A binder for this site on RecA, a recombinase from Euryarchaeota, faced a problem of mixed chemistry. The surface was largely helical, with aliphatic and aromatic side chains lying among hydroxyl, amide and charged groups. A partner had to cover the nonpolar patches without burying polar groups that it could not satisfy.

The target sequence was: MFHSKLDIDVPKGSNTLLSGPPLSGVSTIAKYICLDALKRKEAVIYISTKENGEKIQKWFSERTDIKGLGIVDCISKSLRLKTSIEDSNSIKYVSSSVDLTGVSVKYSNLLERFWNIEEYKDVRVTIDSLSTLLMYSNVQTVFRFLHILTGRVKKIDGYGIFTLDEDPETPQVAPIKQLIDIIIKIEKNKIIFSGFGIKEEFEFEIKEGELIVGGKK

The starting design, a minibinder of 66 residues, was: RAELPPAFRERNPHTANALVEFLGSIYPYLREEKGEAAAERRVYDEARDYFDEEDSQAILDYVKSQ

Co-folded model of the target and the binder:
Amino acid sequence: MFHSKLDIDVPKGSNTLLSGPPLSGVSTIAKYICLDALKRKEAVIYISTKENGEKIQKWFSERTDIKGLGIVDCISKSLRLKTSIEDSNSIKYVSSSVDLTGVSVKYSNLLERFWNIEEYKDVRVTIDSLSTLLMYSNVQTVFRFLHILTGRVKKIDGYGIFTLDEDPETPQVAPIKQLIDIIIKIEKNKIIFSGFGIKEEFEFEIKEGELIVGGKK
Amino acid sequence: RAELPPAFRERNPHTANALVEFLGSIYPYLREEKGEAAAERRVYDEARDYFDEEDSQAILDYVKSQ
């Protein structure tokens, strides 16, 4: 189940591009999709290039049990004056948003933990944001990284969610779209779903810290 | 073709596999863009974040053999 409030039958193993202009609520919607999964006792690997992992962990822990949450923090080491920040059980640190090797290692270790050791039936991998990765790495390097990650999502019948703070029709993004099964666009108060021959629109509102989704249009 | 030492399969198999998978996927393009010496140095240096000199060289040799 992709999200309990979005009446969409998304096949397992699907990789989704979640896009919208800056400040459109893309990161917030990604968090609510992950929150819904955690409430269903699914595992979530949250790769963050925008927010430090402790803030993300706090946001989720205030709203649900976070046993199945693993975070890859791509910011804290690059912004800290201290030379040592240590991985915890739930937050793994990489040197920066250009450290795709480190991200590959940390998400693989989290996936091994959730899928093979703890035997979660459903694992979700989220990157917030692809825009940051494309800012600091060339598109071919990002493509190679995502090709491996999206392939693993397909292999385990999981869900991949990758945020983009721009129009997905931007030419720079074209190579990445080869790895994507579903595009979700956020426009004002609409969620526009496209994938598997289906196109659906939903109205949405974020009110008092809750995602409220209207009916299909 | 070089092979990863058996100790990698025992000590840190997931870390080693993740490194060779990603670095192997980008190495041909690093070599073409930056030259062989620079590509080798990058692979070795990134492996050194996780492994000692000997094991990092083994990772580099494996990446080059793919």

All structures and outcomes described here were predicted by computation, and none was tested in the laboratory. Each trial was compared with its parent, the best design up to that point.

In the starting design, the binder's second helix lay across the site, with Phe22 against the target's Leu100, Thr101, Ser104, Phe145 and Ile148, and Glu21 in a salt bridge with the target's Arg152. From the third helix, Glu46 and Tyr50 reached the target's Thr101 and Val105, respectively.

The first trial introduced Y50D, and the modelled interaction became weaker. The binder's Tyr50 had rested on the target's Val105, whereas the variant could not be placed reliably on the target. A small, charged aspartate was probably a poor substitute for an aromatic ring beside this nonpolar side chain. The starting design remained the parent.

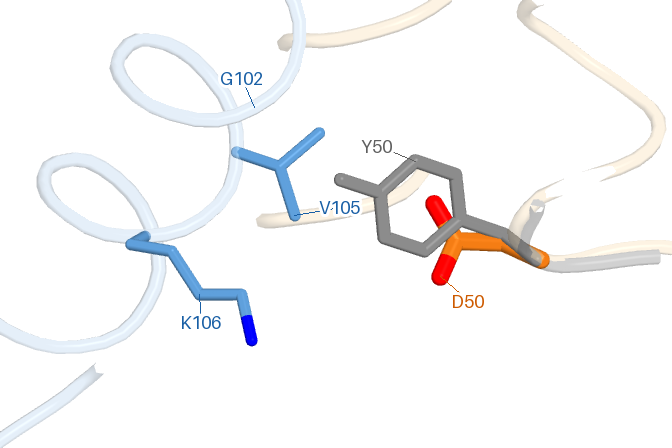
Y50D, overlaid on the parent's pose near the target's Gly102, Val105 and Lys106, with the old side chain in gray, the new one in orange and target residues in blue. Only one of the repeated predictions is pictured each time, with dashes for its possible hydrogen bonds; the description keeps to bonds found in a majority of the models.

The mutation E46D, also in the third helix, was expected to enhance affinity greatly. Both glutamate and aspartate hydrogen-bonded to the target's Thr101 and packed against it, so the contacts alone did not explain the gain. Being one methylene shorter, aspartate may have held its carboxylate against the threonine with less strain or less loss of flexibility. This variant became the parent.

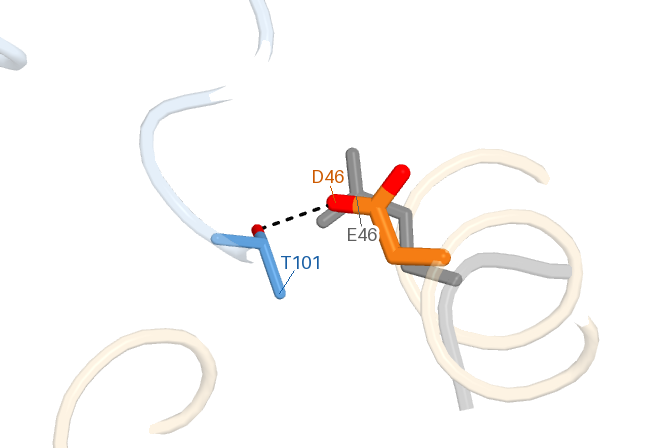
E46D beside the target's Thr101.

With H14N, F22Y, G24R and D46E together, the design was expected to be a much weaker binder. No dependable pose emerged. The binder's His14 had touched the target's Glu112, while Gly24 had made no lasting contact. The set reversed the favorable shortening at position 46 and added a hydroxyl to a ring in largely nonpolar surroundings, but the individual effects could not be separated. It was discarded.

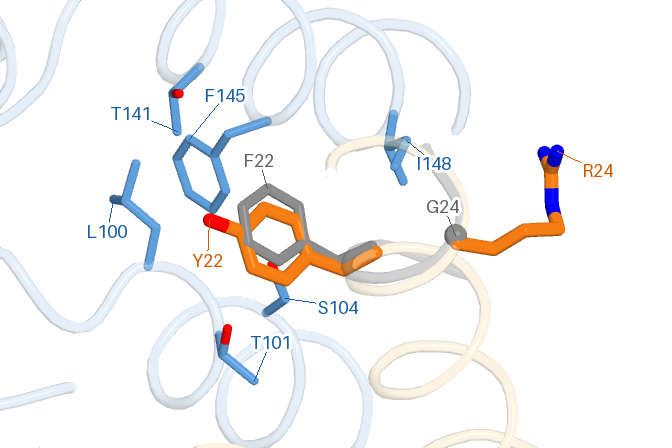
F22Y and G24R, overlaid on the parent's pose near the target's Leu100, Thr101, Phe145 and Ile148.

The next trial combined E21W, F22T, E33T and Y50L, and predicted affinity fell sharply. In the parent, Glu21 had paired with the target's Arg152, Glu33 had hydrogen-bonded to its Asn138, and Tyr50 had lain against its Val105 and Lys106. The variant, which had no well-defined placement, gave up both carboxylates as well as the rings at positions 22 and 50. Any of these losses could have contributed, and the parent was kept.

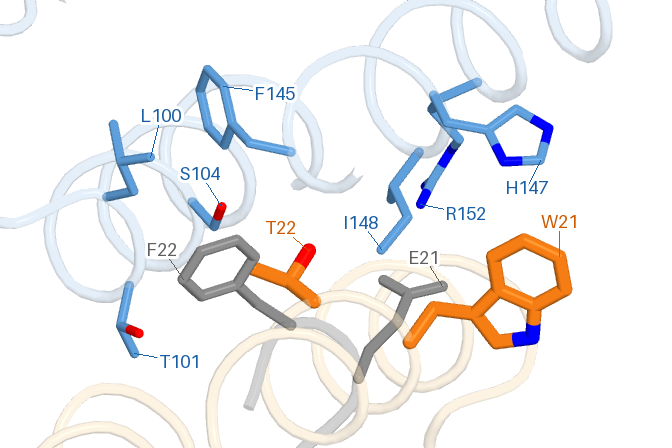
F22T and E21W with the target's Leu100, Phe145, Ile148 and Arg152.

A18K, a single mutation in the second helix, made the modelled interaction far weaker. The methyl group of the binder's Ala18 had sat against the target's Val105, and with lysine in its place the complex was no longer predicted with confidence. The position probably offered too little room for a long side chain and no suitable environment for its charge. Alanine was retained.

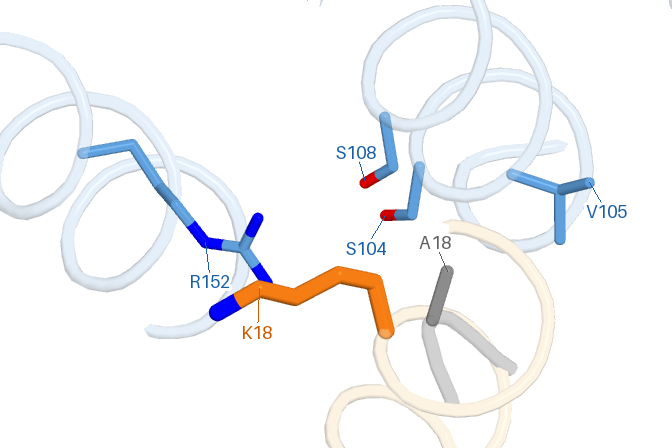
A18K, overlaid on the parent's pose near the target's Ser104, Val105, Ser108 and Arg152.

At the neighboring position, L19M left predicted affinity essentially unchanged. The binder's Leu19 had only grazed the target's Thr101 and Val105, whereas the flexible methionine packed against both, and Tyr50 gained contact with the target's Gly102. However, the binder's Thr15 lost its hydrogen bond to the target's Asn109, and Phe22 drew away from Ser104. These gains and losses appeared to cancel, and the mutation was not carried forward.

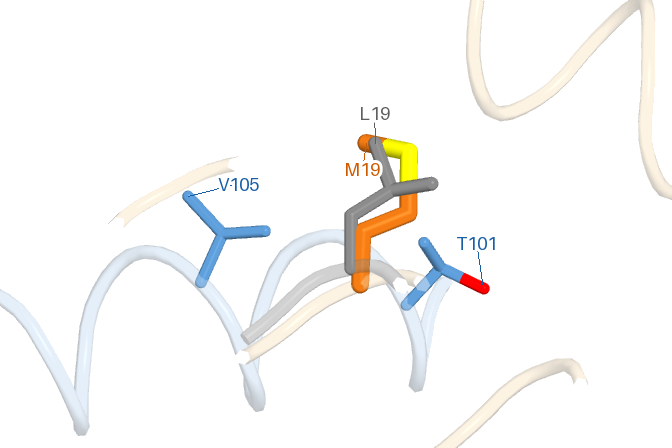
L19M beside the target's Thr101 and Val105.

Introducing L19I, E21Q, D46S and D49N was expected to reduce affinity substantially. The binder's Asp49 had been close to the target's Asp99, so an amide there could in principle have relieved repulsion. Yet the same variant neutralized the partner of the target's Arg152, removed the carboxylate facing Thr101 and put a β-branched residue into the second helix. Its pose was too uncertain to show which change mattered, and the parent stood.

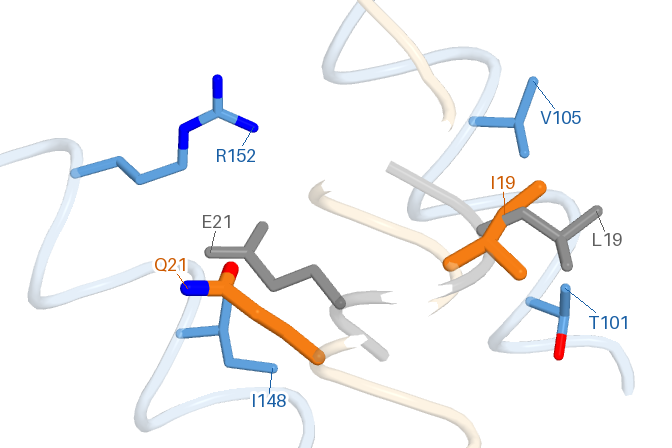
E21Q and L19I with the target's Thr101, Val105, Ile148 and Arg152.

A much weaker modelled interaction followed from E21M, S25E, E33Q and D46A. Methionine could not preserve the salt bridge at position 21, nor alanine the side-chain hydrogen bond at position 46. The binder's Ser25 had just brushed the target's Arg144 and Ile148, and a glutamate there may have been crowded despite the nearby positive charge. Without a reliable pose these explanations remained tentative. The set was dropped.

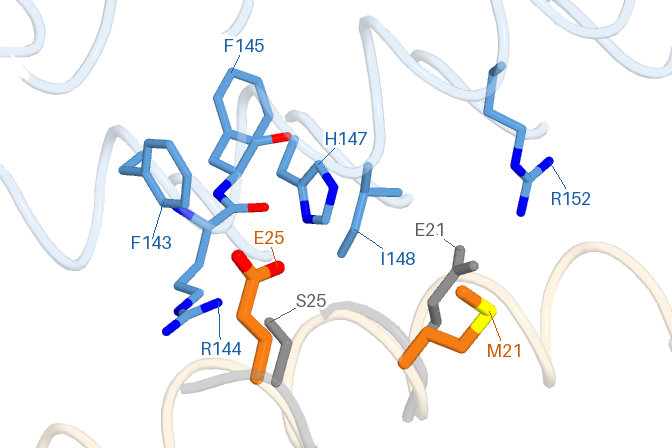
S25E and E21M, overlaid on the parent's pose near the target's Arg144, Ile148 and Arg152.

Y50L, tested alone, was expected to give a far weaker binder. Leucine still met the target's Val105 but lost the contact that tyrosine had made with Lys106, and a new contact between the binder's Leu19 and the target's Thr101 did not compensate. Hydrophobicity alone therefore seemed insufficient at this third-helix position, where the reach and flat face of the ring probably mattered. Tyr50 stayed.

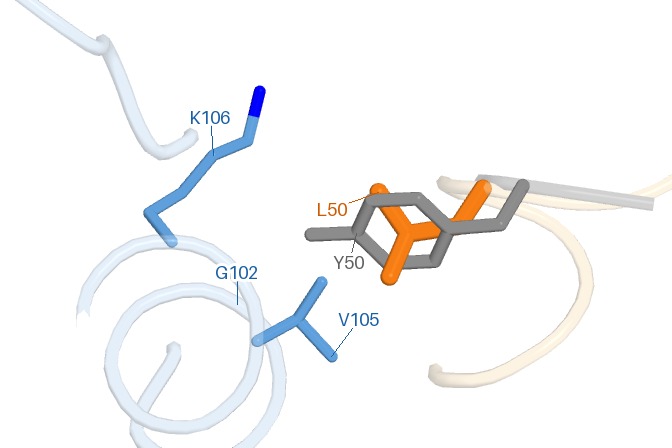
Y50L with the target's Gly102, Val105 and Lys106.

With H14A, near the start of the second helix, the modelled interaction became stronger. Alanine packed against the target's Glu112 as histidine had, and the unfavorable approach of the binder's Asp49 to the target's Asp99 disappeared. The small, helix-favoring side chain may have allowed the binder to settle into a better position, although the link to that distant charge pair was uncertain. This design, carrying E46D and H14A, became the parent.

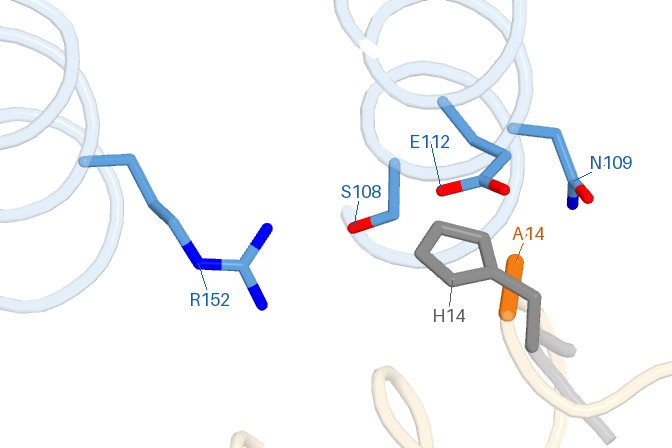
H14A with the target's Ser108, Asn109, Glu112 and Arg152.

The combination of E21N, F22N, Y29E and D46Q was expected to reduce affinity severely. The binder's Tyr29, further along the second helix, had hydrogen-bonded to the target's Asn138 and lain against Asn138 and Gln140. The variant exchanged this ring and that of Phe22 for polar groups and neutralized positions 21 and 46. No convincing complex was obtained, plausibly because both packing and charge pairing had suffered, and the parent was unchanged.

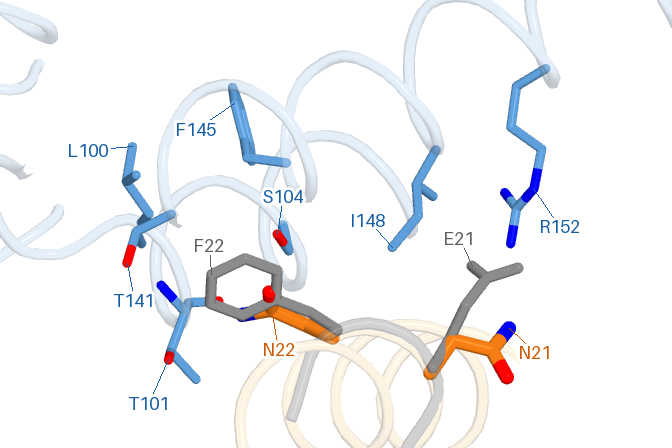
F22N and E21N, overlaid on the parent's pose near the target's Leu100, Phe145, Ile148 and Arg152.

Y50H weakened the modelled interaction. Histidine packed against the target's Val105, just as tyrosine did in this parent, so the contacts offered no clear explanation. Its smaller, more polar ring may have covered the valine less effectively. Together with the aspartate and leucine variants, the result suggested a preference for a large aromatic side chain at binder position 50, and tyrosine was again kept.

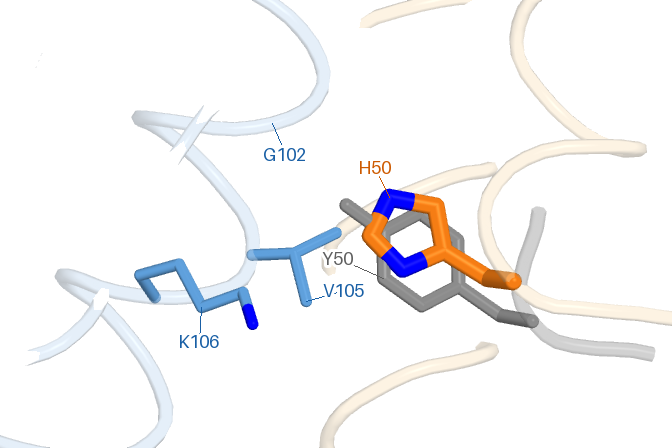
Y50H with the target's Gly102, Val105 and Lys106.

Together, F8L, P13G, S25A and Y29L were expected to enhance affinity. Binder positions 8 and 13, in the first and second helices, had no persistent target contact before or after. Ala25 kept the backbone hydrogen bond that Ser25 had made to the target's Arg144, an interaction that needed no hydroxyl. Leu29 gave up tyrosine's contacts with Asn138 and packed against Gln140 and Arg144, while the binder's Leu23 and Ile26 lost their packing against Thr101 and Arg144, respectively. Alanine and leucine may have stabilized the helix and suited the aliphatic parts of the nearby target side chains, but no mutation could be credited individually. All four entered the new parent.

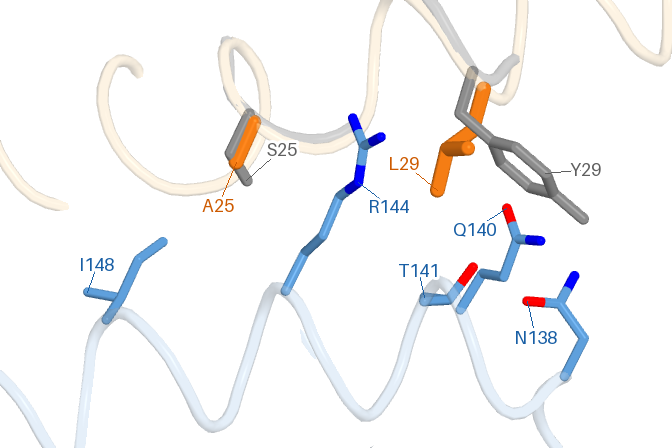
Y29L and S25A with the target's Asn138, Gln140 and Arg144.

For A18I, L23I, L29I and D46N, the prediction was a much weaker binder. The mode of binding could not be established. Three β-branched residues had entered the second helix, one replacing the small Ala18 against the target's Val105, and the group facing Thr101 at position 46 had lost its charge. Crowding, poorer helix formation and weaker hydrogen bonding were all possible causes. None of these mutations was kept.

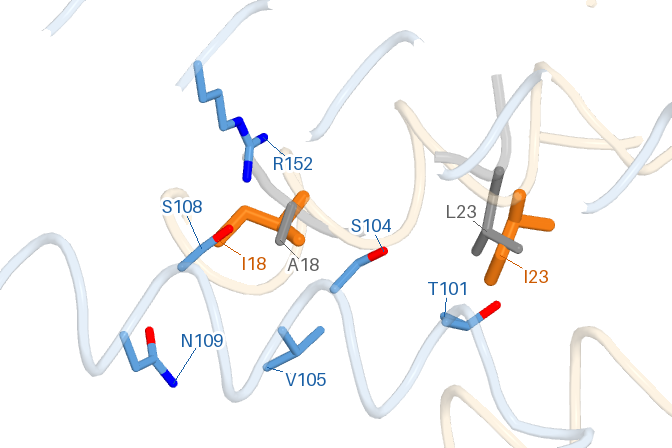
A18I and L23I with the target's Thr101, Ser104, Val105 and Ser108.

Predicted affinity dropped steeply with L19S, I26W, E33S and D46T. The binder's Leu19 had packed against the target's Val105, while Ile26 had lightly touched Thr141 and Arg144, and Glu33 had skimmed Asn138. The variant removed nonpolar cover at position 19, added bulk at 26 and replaced the aspartate facing Thr101. It yielded no trustworthy pose from which to apportion the loss, and the parent was retained.

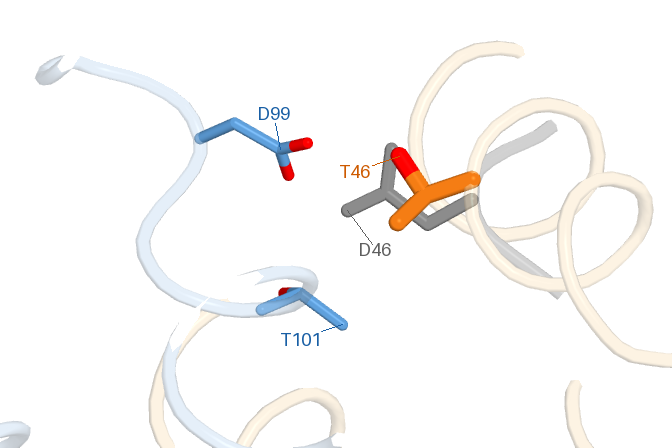
D46T with the target's Asp99 and Thr101.

When F22T, I26V, L29N and E33I were combined, the modelled interaction became much weaker. The binder's Thr22 still touched the target's Thr101 and hydrogen-bonded to Ser104, but no longer reached Leu100, Phe145 or Ile148. Asn29 formed hydrogen bonds to Arg144 and the backbone of Gln140, Val26 met Thr141, and Ile33 met Asn138. The binder's Arg42 also bonded to the backbone of the target's Val98. These additions apparently could not replace the nonpolar burial of phenylalanine, although F22T was never tested alone. The variant was set aside.

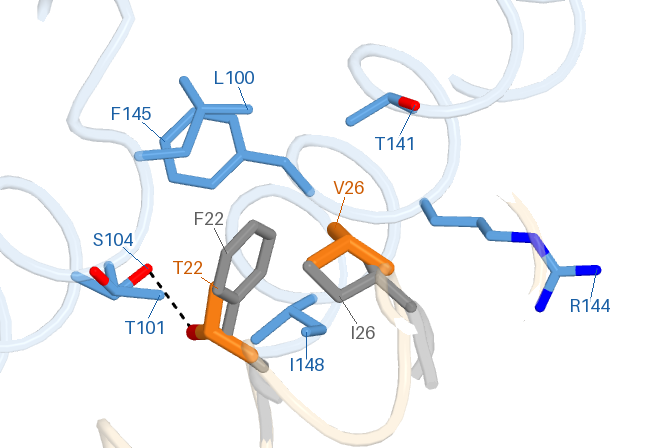
F22T and I26V with the target's Leu100, Ser104, Thr141, Phe145 and Ile148.

The best design thus carried F8L, P13G, H14A, S25A, Y29L and E46D. It had a confidently modelled interface and was expected to be a far stronger binder than the starting design.

Its sequence was: RAELPPALRERNGATANALVEFLGAIYPLLREEKGEAAAERRVYDDARDYFDEEDSQAILDYVKSQ

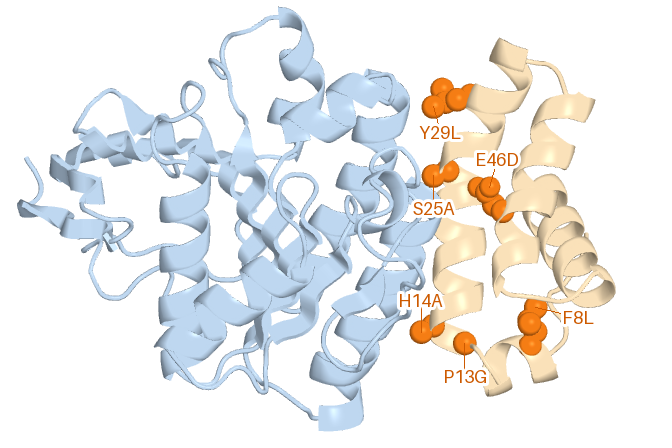
The final complex, with the target in pale blue, the binder in pale orange and the side chains that differ from the start as orange spheres.

Overall, the predictions favored a nonpolar binder face bordered by well-placed carboxylates. At its center, Phe22 covered the target's Leu100, Phe145 and Ile148, while Ala18, Leu19 and Tyr50 gathered around the target's Val105. Position 18 appeared to need a small side chain, position 19 accepted leucine or methionine, and position 50 did best with tyrosine. Among the polar contacts, aspartate at 46 was strongly preferred to glutamate opposite the target's Thr101, Glu21 paired with Arg152, and Thr15 hydrogen-bonded to Asn109. Alanine was preferred to histidine at 14, beside the target's Glu112, whereas Ala25 and Leu29, beside Arg144, were supported only as part of a group.

The models argued against lysine at 18 and against aspartate, leucine or histidine at 50. Every variant that replaced Glu21, Phe22 or Asp46 was also predicted to bind much more weakly, though always in company with other mutations. The predictions therefore favored preserving these residues and avoiding the exchange of central nonpolar packing for additional hydrogen bonds.